The target is a DUF4177 domain-containing protein from Actinomycetes, possibly a single domain of it.

Target sequence: MGFMNDAKANVAADAARKAREKGQRVLVYKFIEANQSSKSTAPMQGMAEQIEAVEAHGWRLDQMAAAEGKTFTGERVALVCIFRAV

Starting antibody Fv, with heavy (H:) and light (L:) chains each numbered sequentially: VH: QVQLVQSGAEVKKPGASVKVSCKASGYTFTGHNMHWVRQAPGQGLEWIGYIVPHIDRAYYNQKFKNRVTMTRDTSTSTAYMELSRLRSEDTAVYYCARLDFSVDLYLLEFDIWGQGTTLTVSS VL: DIQMTQSPSSLSASVGDRVTITCKASQSLLDDGNDNLNWYQQKPGKAPKLLIYAASKLASGVPSRFSGSGSGTDFTLTISPVQAEDFATYYCQQLLKPPSTFGAGTKLELK

A model of the two together, with the target as the first chain:
């Protein structure tokens, strides 16, 4: 989903920018996997774009953990990420 | 209010280039992707591509990939589309359109359009 | 690429009529419970104006005489009753996958 993934990246970038304006040194952000997951090993659609969007605004990904996420239509993999200010 | 104001009409010869501007106001420019759509005289709408304004990334309809470049200037809240190696079939009205994203509903639409920029390509 | 087939290409109607316009996608536009199908109205010399998004949701400020229905590949725009200001060209659009594509348009003319 190119259009949707880029729109989600815009939201993540806005959160990252606002956190830096507030002087935060840590940003914790939850990303929800897109509804195209496979049982096989594959790239997570749109996840790189969202992580890059946060890092473009003065953050570096430091730690992540996988969790069960929910959407309006069901459950997805979520990545809970800790970013540190650079 | 939210609006998109485009640059004025252009007349070009085949082989030239054109750069159309789209100035946004009334909203956070970097929070919305900007799309470009054209319409040849008497014809329907054709999607050209979009830019993600908070980073220097654009995505193009493959039909135009080697001839189109989309850029932006965040300090002036302005998006640009440049089309090179112009042909007579590039004669059209060119629109910028803001992509609206409903975060709660995950829905996408072009909610605000520029007034259009007429490009005429003739010998 | 997702092809959008719109019909009819034109139709004539009187004020007060009920009009239906159809749009068919070459593949399903349903994703995560939402249909990625929008409808636009365009009057001569003007930019398109959003009427319907997500197949059936009315855009802000659009009168309730406009309605959208359908899901998956088959969609309908209904205007009932047609008003004088509704004579225009109507386009469907998919925003599921690049390249975004539009139907060829339906011109609604006064009979």

Every structure and binding effect described here is a computational prediction, not a measurement.

## Trial 1: H:H54A and H:D104I

In the model, H:H54A with H:D104I renders the binder less sticky toward the target. H:H54, in CDR-H2, hydrogen-bonds to target N10 and rests against A13 and A53, while H:D104, in CDR-H3, makes no stable contact. Alanine cannot supply that bond, a plausible cost, but the substitutions are not separated and the variant cannot be placed reliably. The starting design remains the incumbent, the best so far.

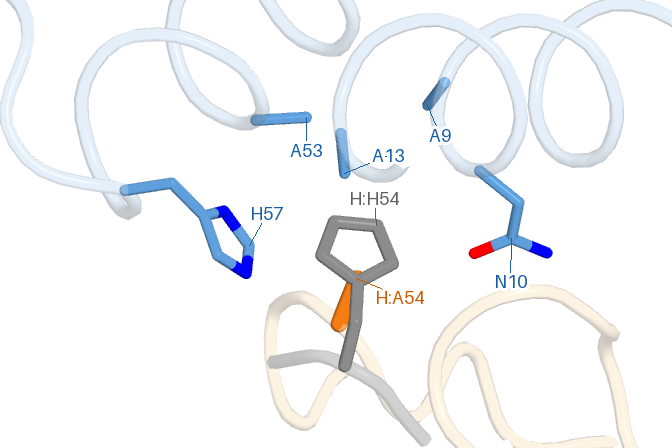
H:H54A near target N10, A13 and A53, with the old side chain gray, the new one orange and target residues blue. Only one of the repeated predictions is pictured each time, with dashes for its possible hydrogen bonds; the text follows the consensus of the predictions, so the two can differ.

## Trial 2: H:L105Y and L:S100R

The variant with H:L105Y and L:S100R is predicted to lose a great deal of affinity. H:L105 has no lasting target contact, whereas L:S100, in CDR-L3, lies against target F3. The new binding arrangement is uncertain, but a long, charged arginine could crowd that phenyl ring. Neither substitution is kept.

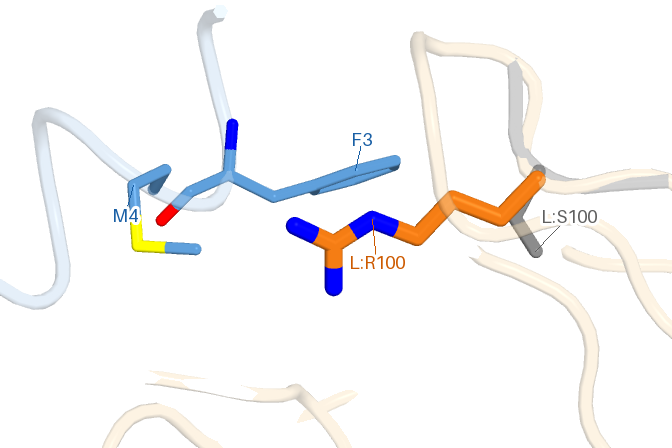
L:S100R, overlaid on the earlier design's pose, beside target F3 and M4.

## Trial 3: H:L99P and H:L107K

Given H:L99P and H:L107K, the model expects diminished binding. Neither CDR-H3 leucine holds a steady contact with the target, and the variant has no dependable pose, so contacts do not explain the loss. Proline restricts the backbone and may distort the loop. The incumbent stays.

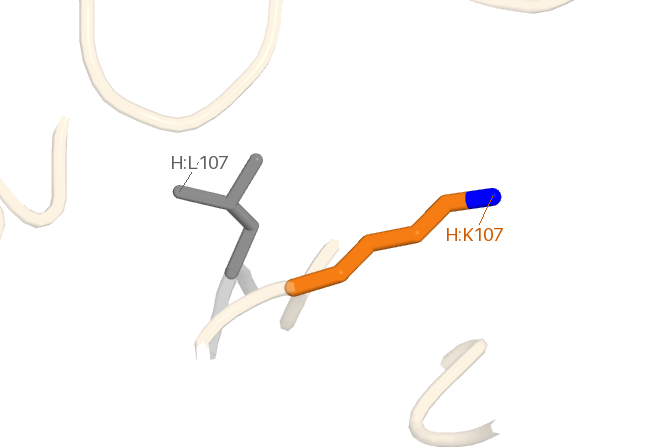
H:L107K, with no target residue near enough to draw.

## Trial 4: L:G33R

According to the structural model, L:G33R leaves binding essentially unaffected. This CDR-L1 glycine only grazes target T73, and arginine finds no steady partner. Elsewhere, H:Y106 gains contact with target K8, to no evident benefit. The substitution is not carried forward.

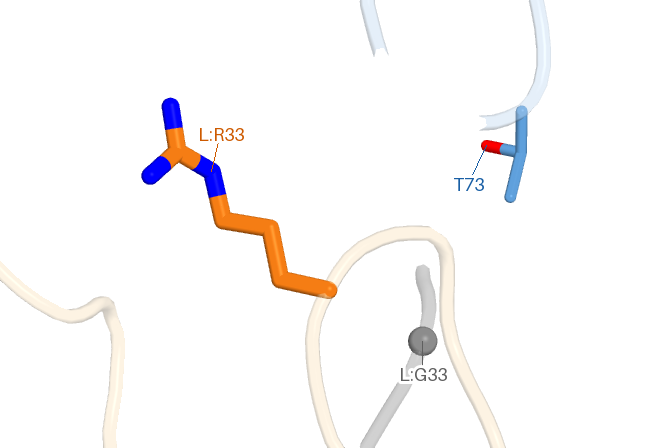
L:G33R near target T73.

## Trial 5: H:G31S and H:F101Y

The predicted outcome of H:G31S with H:F101Y is improved engagement of the target. In CDR-H1, glycine brushes target N10, and serine lightly touches D14 as well. In CDR-H3, phenylalanine contacts target M4, A7, K8 and V11, while tyrosine retains A7 and V11. Each substitution adds a hydroxyl that may suit this partly polar helix, but the contacts do not clearly explain the gain, and neither can be credited alone. This variant becomes the incumbent.

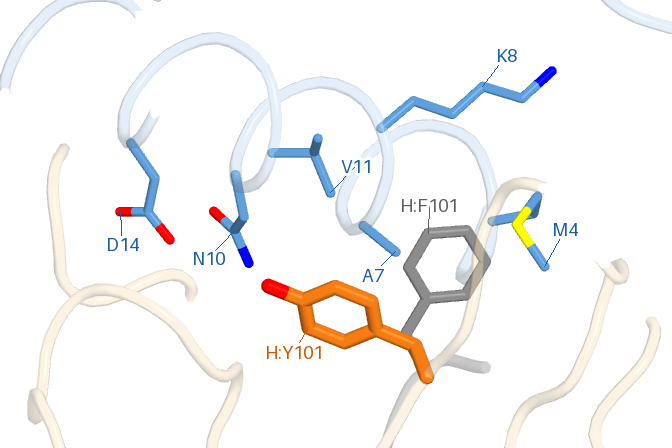
H:F101Y beside target M4, A7, K8 and V11.

## Trial 6: H:H35W

Under H:H35W, the interface is expected to become much weaker. H:H35, in CDR-H1, is among the residues from both chains that surround target F3. The variant cannot be positioned with confidence, but tryptophan's larger ring system probably takes up space that F3 needs. Histidine is retained.

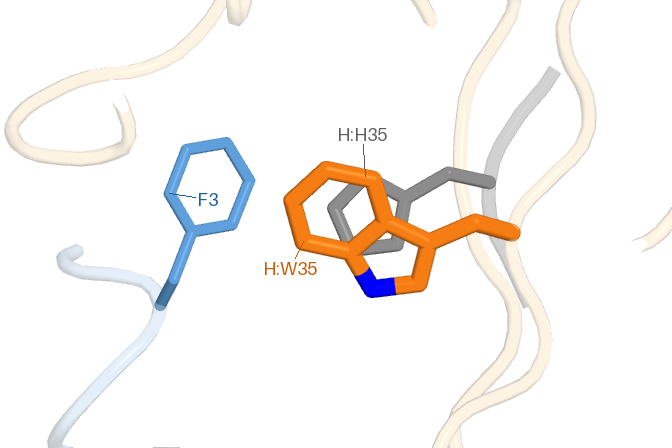
H:H35W next to target F3.

## Trial 7: H:Y50M

H:Y50M makes the modelled binder less sticky toward the target. This CDR-H2 tyrosine does two jobs: it packs against target F3 and D6, and it hydrogen-bonds to D6. Methionine preserves only the F3 contact, suggesting that hydrophobic bulk cannot replace a ring bearing a hydrogen-bond donor. The incumbent stands.

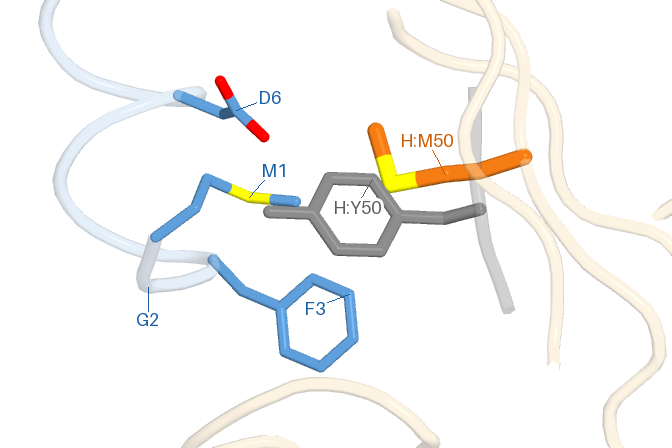
H:Y50M with target M1, G2, F3 and D6.

## Trial 8: H:Y59R and H:L107G

The variant carrying H:Y59R and H:L107G is predicted to keep roughly the incumbent's affinity. In CDR-H2, tyrosine's packing against target M1 gives way to an arginine salt bridge with D6. Glycine loses leucine's faint contact with target M4, and H:H54 picks up target H57. Gains and losses may cancel, since a salt bridge must also pay for stripping water from its charges. The pair is set aside.

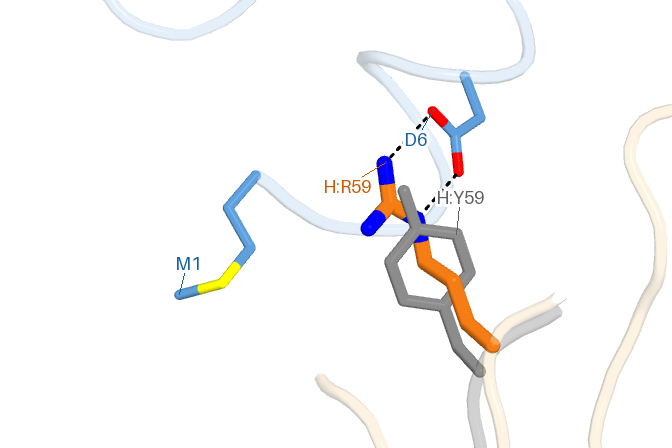
H:Y59R near target M1 and D6.

## Trial 9: H:L107V and L:D31H

Given H:L107V and L:D31H, the model expects binding that is practically unaltered. Valine, like leucine, only skims target M4. In CDR-L1, histidine trades aspartate's hydrogen bond to target N35 for packing against M1. Neighbouring L:D32 gains a bond to the backbone of target N35 and loses one to T73, while H:H54 loses target A53. These exchanges appear to balance, and the incumbent is unchanged.

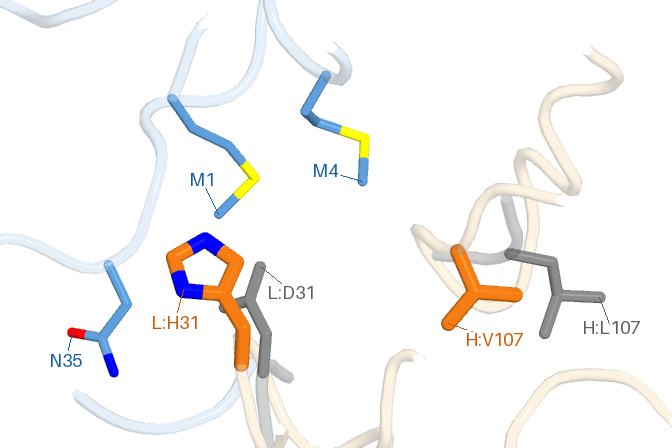
L:D31H and H:L107V with target M1, M4 and N35.

## Trial 10: H:H35L and H:R57N

According to the structural model, H:H35L with H:R57N sharply decreases binding. In the incumbent, H:H35 sits against target F3, whereas H:R57, in CDR-H2, just reaches target E49. No trustworthy pose emerges for the variant. Trial 6 casts suspicion on H:H35L, as branched leucine may fit poorly in place of a flat ring, though losing arginine's charge could contribute. Both are dropped.

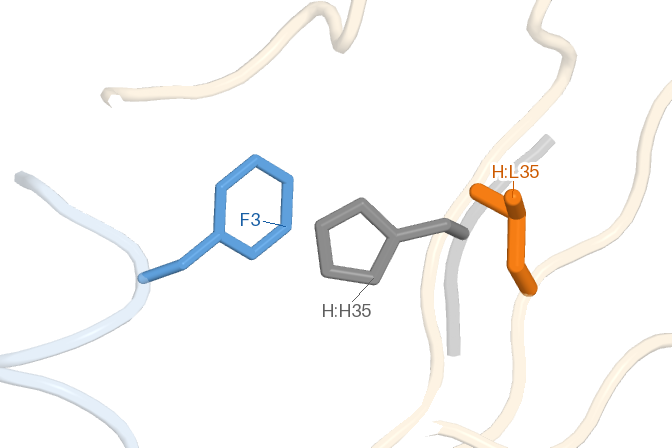
H:H35L next to target F3.

## Trial 11: H:H54R

The computed outcome of H:H54R is a large improvement in target engagement. Arginine keeps histidine's hydrogen bond to target N10 and its contact with A13, and packs against A9 in place of N10 and A53. H:S31 also gains a hydrogen bond to target D14. A long, flexible donor may let the binder settle better along the helix, which is consistent with the loss seen when alanine occupies this position in trial 1. H:H54R joins the incumbent.

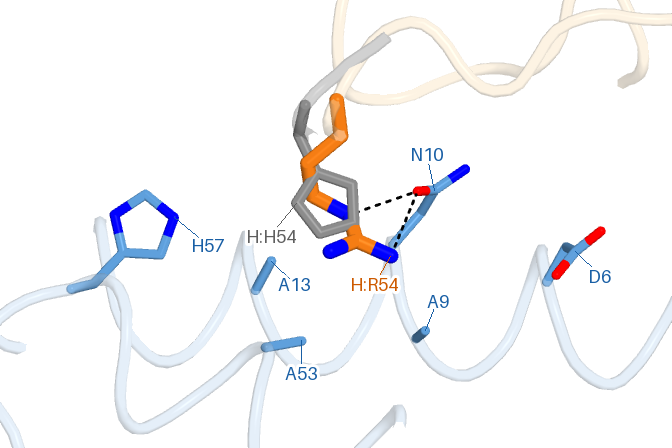
H:H54R among target A9, N10, A13 and A53.

## Trial 12: H:L107T

Under H:L107T, the predicted interface becomes neither appreciably stronger nor weaker. Threonine touches target M4 as lightly as leucine does. H:Y101 gains target K8, while H:R54 loses target A13 and H:Y106 loses target M4. Together with trials 8 and 9, this suggests a peripheral position that tolerates smaller, uncharged residues. Leucine stays.

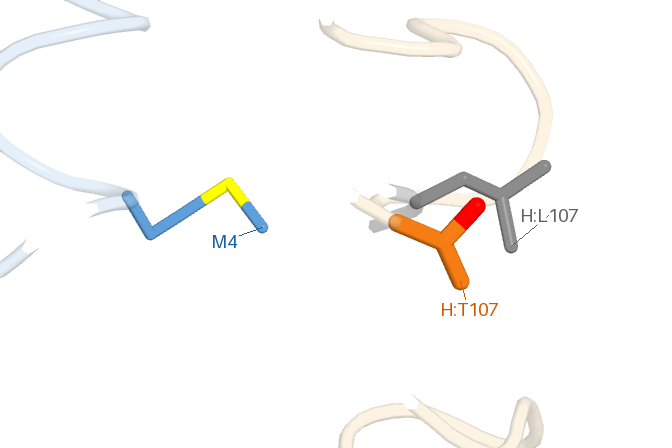
H:L107T near target M4.

## Trial 13: H:Y106L and L:L95D

H:Y106L with L:L95D is predicted to render the binder less sticky. In CDR-H3, tyrosine's packing against target M4 dwindles to a glancing touch, and elsewhere H:Y59 loses target M1. In CDR-L3, aspartate still meets target F3, but sets a charge against a nonpolar ring where leucine offers hydrocarbon. Either substitution could account for the loss, and neither is kept.

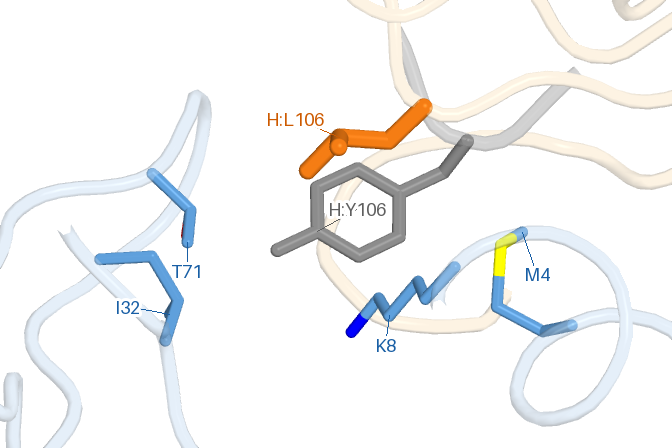
H:Y106L with target M4, K8, I32 and T71.

## Trial 14: H:N33H

The H:N33H variant is expected to lose affinity for the target. This CDR-H1 asparagine hydrogen-bonds to target N10, whereas histidine leans against F3 and D6. L:D32 also loses its hydrogen bond to target T71. The added packing apparently fails to make up for well-placed polar contacts, and the incumbent holds.

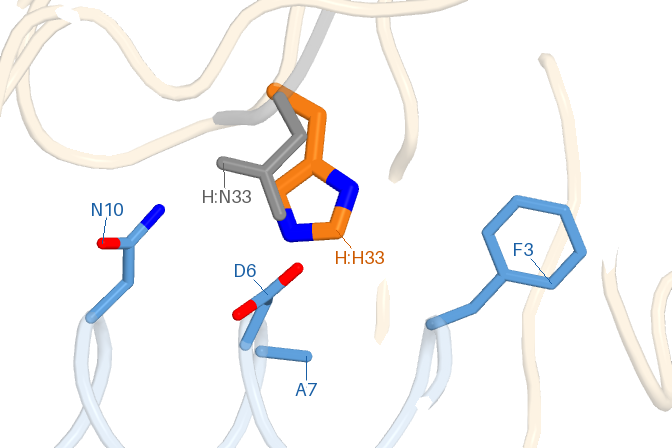
H:N33H among target F3, D6, A7 and N10.

## Trial 15: H:N33S and L:L95H

Given H:N33S and L:L95H, the model anticipates reduced binding. Serine still hydrogen-bonds to target N10 and histidine still contacts target F3, but H:S31 loses its bond to target D14. The shorter serine may shift CDR-H1, or polar histidine may suit F3 less well than leucine; this trial cannot distinguish the two. The pair is discarded.

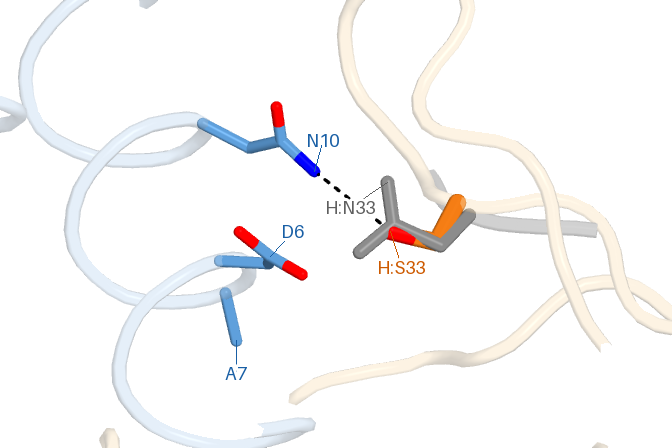
H:N33S near target D6, A7 and N10.

## Trial 16: H:H35R

According to the structural model, H:H35R decreases binding to the target. Arginine gives up histidine's contact with target F3 and finds no stable replacement. H:R54 loses target A13, and L:D32 swaps its hydrogen bonds to target T71 and T73 for contact with A34 and a bond to the N35 backbone. Alongside the tryptophan and leucine variants, this suggests that the site prefers histidine's compact, flat ring. The incumbent remains.

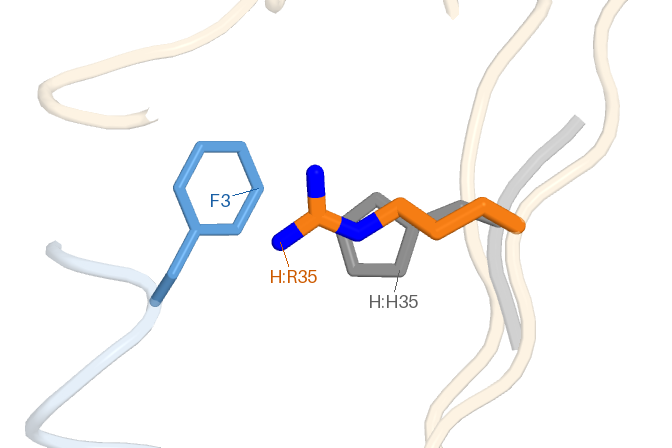
H:H35R next to target F3.

## What the target wants

The best design overall carries H:G31S, H:H54R and H:F101Y. It is predicted to bind far better than the start, and its interface is modelled with confidence.

Final sequence: VH: QVQLVQSGAEVKKPGASVKVSCKASGYTFTSHNMHWVRQAPGQGLEWIGYIVPRIDRAYYNQKFKNRVTMTRDTSTSTAYMELSRLRSEDTAVYYCARLDYSVDLYLLEFDIWGQGTTLTVSS VL: DIQMTQSPSSLSASVGDRVTITCKASQSLLDDGNDNLNWYQQKPGKAPKLLIYAASKLASGVPSRFSGSGSGTDFTLTISPVQAEDFATYYCQQLLKPPSTFGAGTKLELK

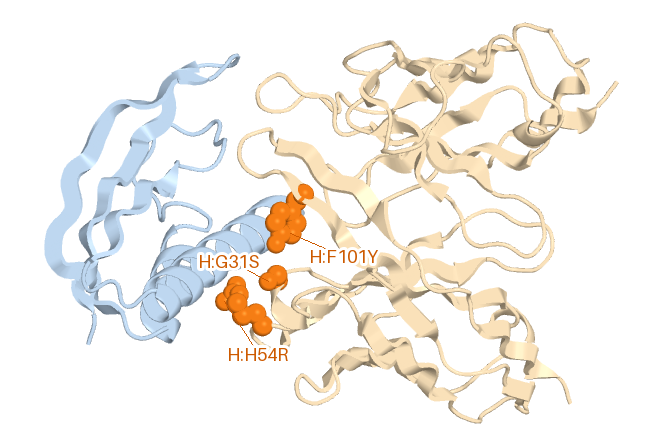
The final complex, with the target pale blue, the binder pale orange and the side chains that differ from the start as orange spheres.

The predictions favor a snug, uncharged pocket around target F3, formed by H:H35, H:W47, H:Y50, H:L108, L:L95, L:P98 and L:S100. Beside it, large hydrophobic side chains cover the target's methionines: H:Y59 meets M1, while H:Y106 and H:L108 meet M4.

Along the target helix, they favor hydrogen-bonding side chains of suitable reach: H:Y50 for D6, H:N33 and H:R54 for N10, and H:S31 for D14. H:R54, which also lies against target A9 and A13, brings the only predicted gain traceable to a single substitution. H:Y101 covers target A7 and, with H:V103, V11. Away from the helix, acidic L:D32 pairs with target R76 and bonds to T71 and T73, although no trial tests it directly.

The predictions argue against replacing H:H35 or sacrificing the hydrogen bonds to target D6 and N10. Less directly, paired substitutions caution against adding charge or bulk beside target F3 and against proline at H:L99. The substitutions tried at L:D31, L:G33, H:Y59 and H:L107 offer no predicted gain.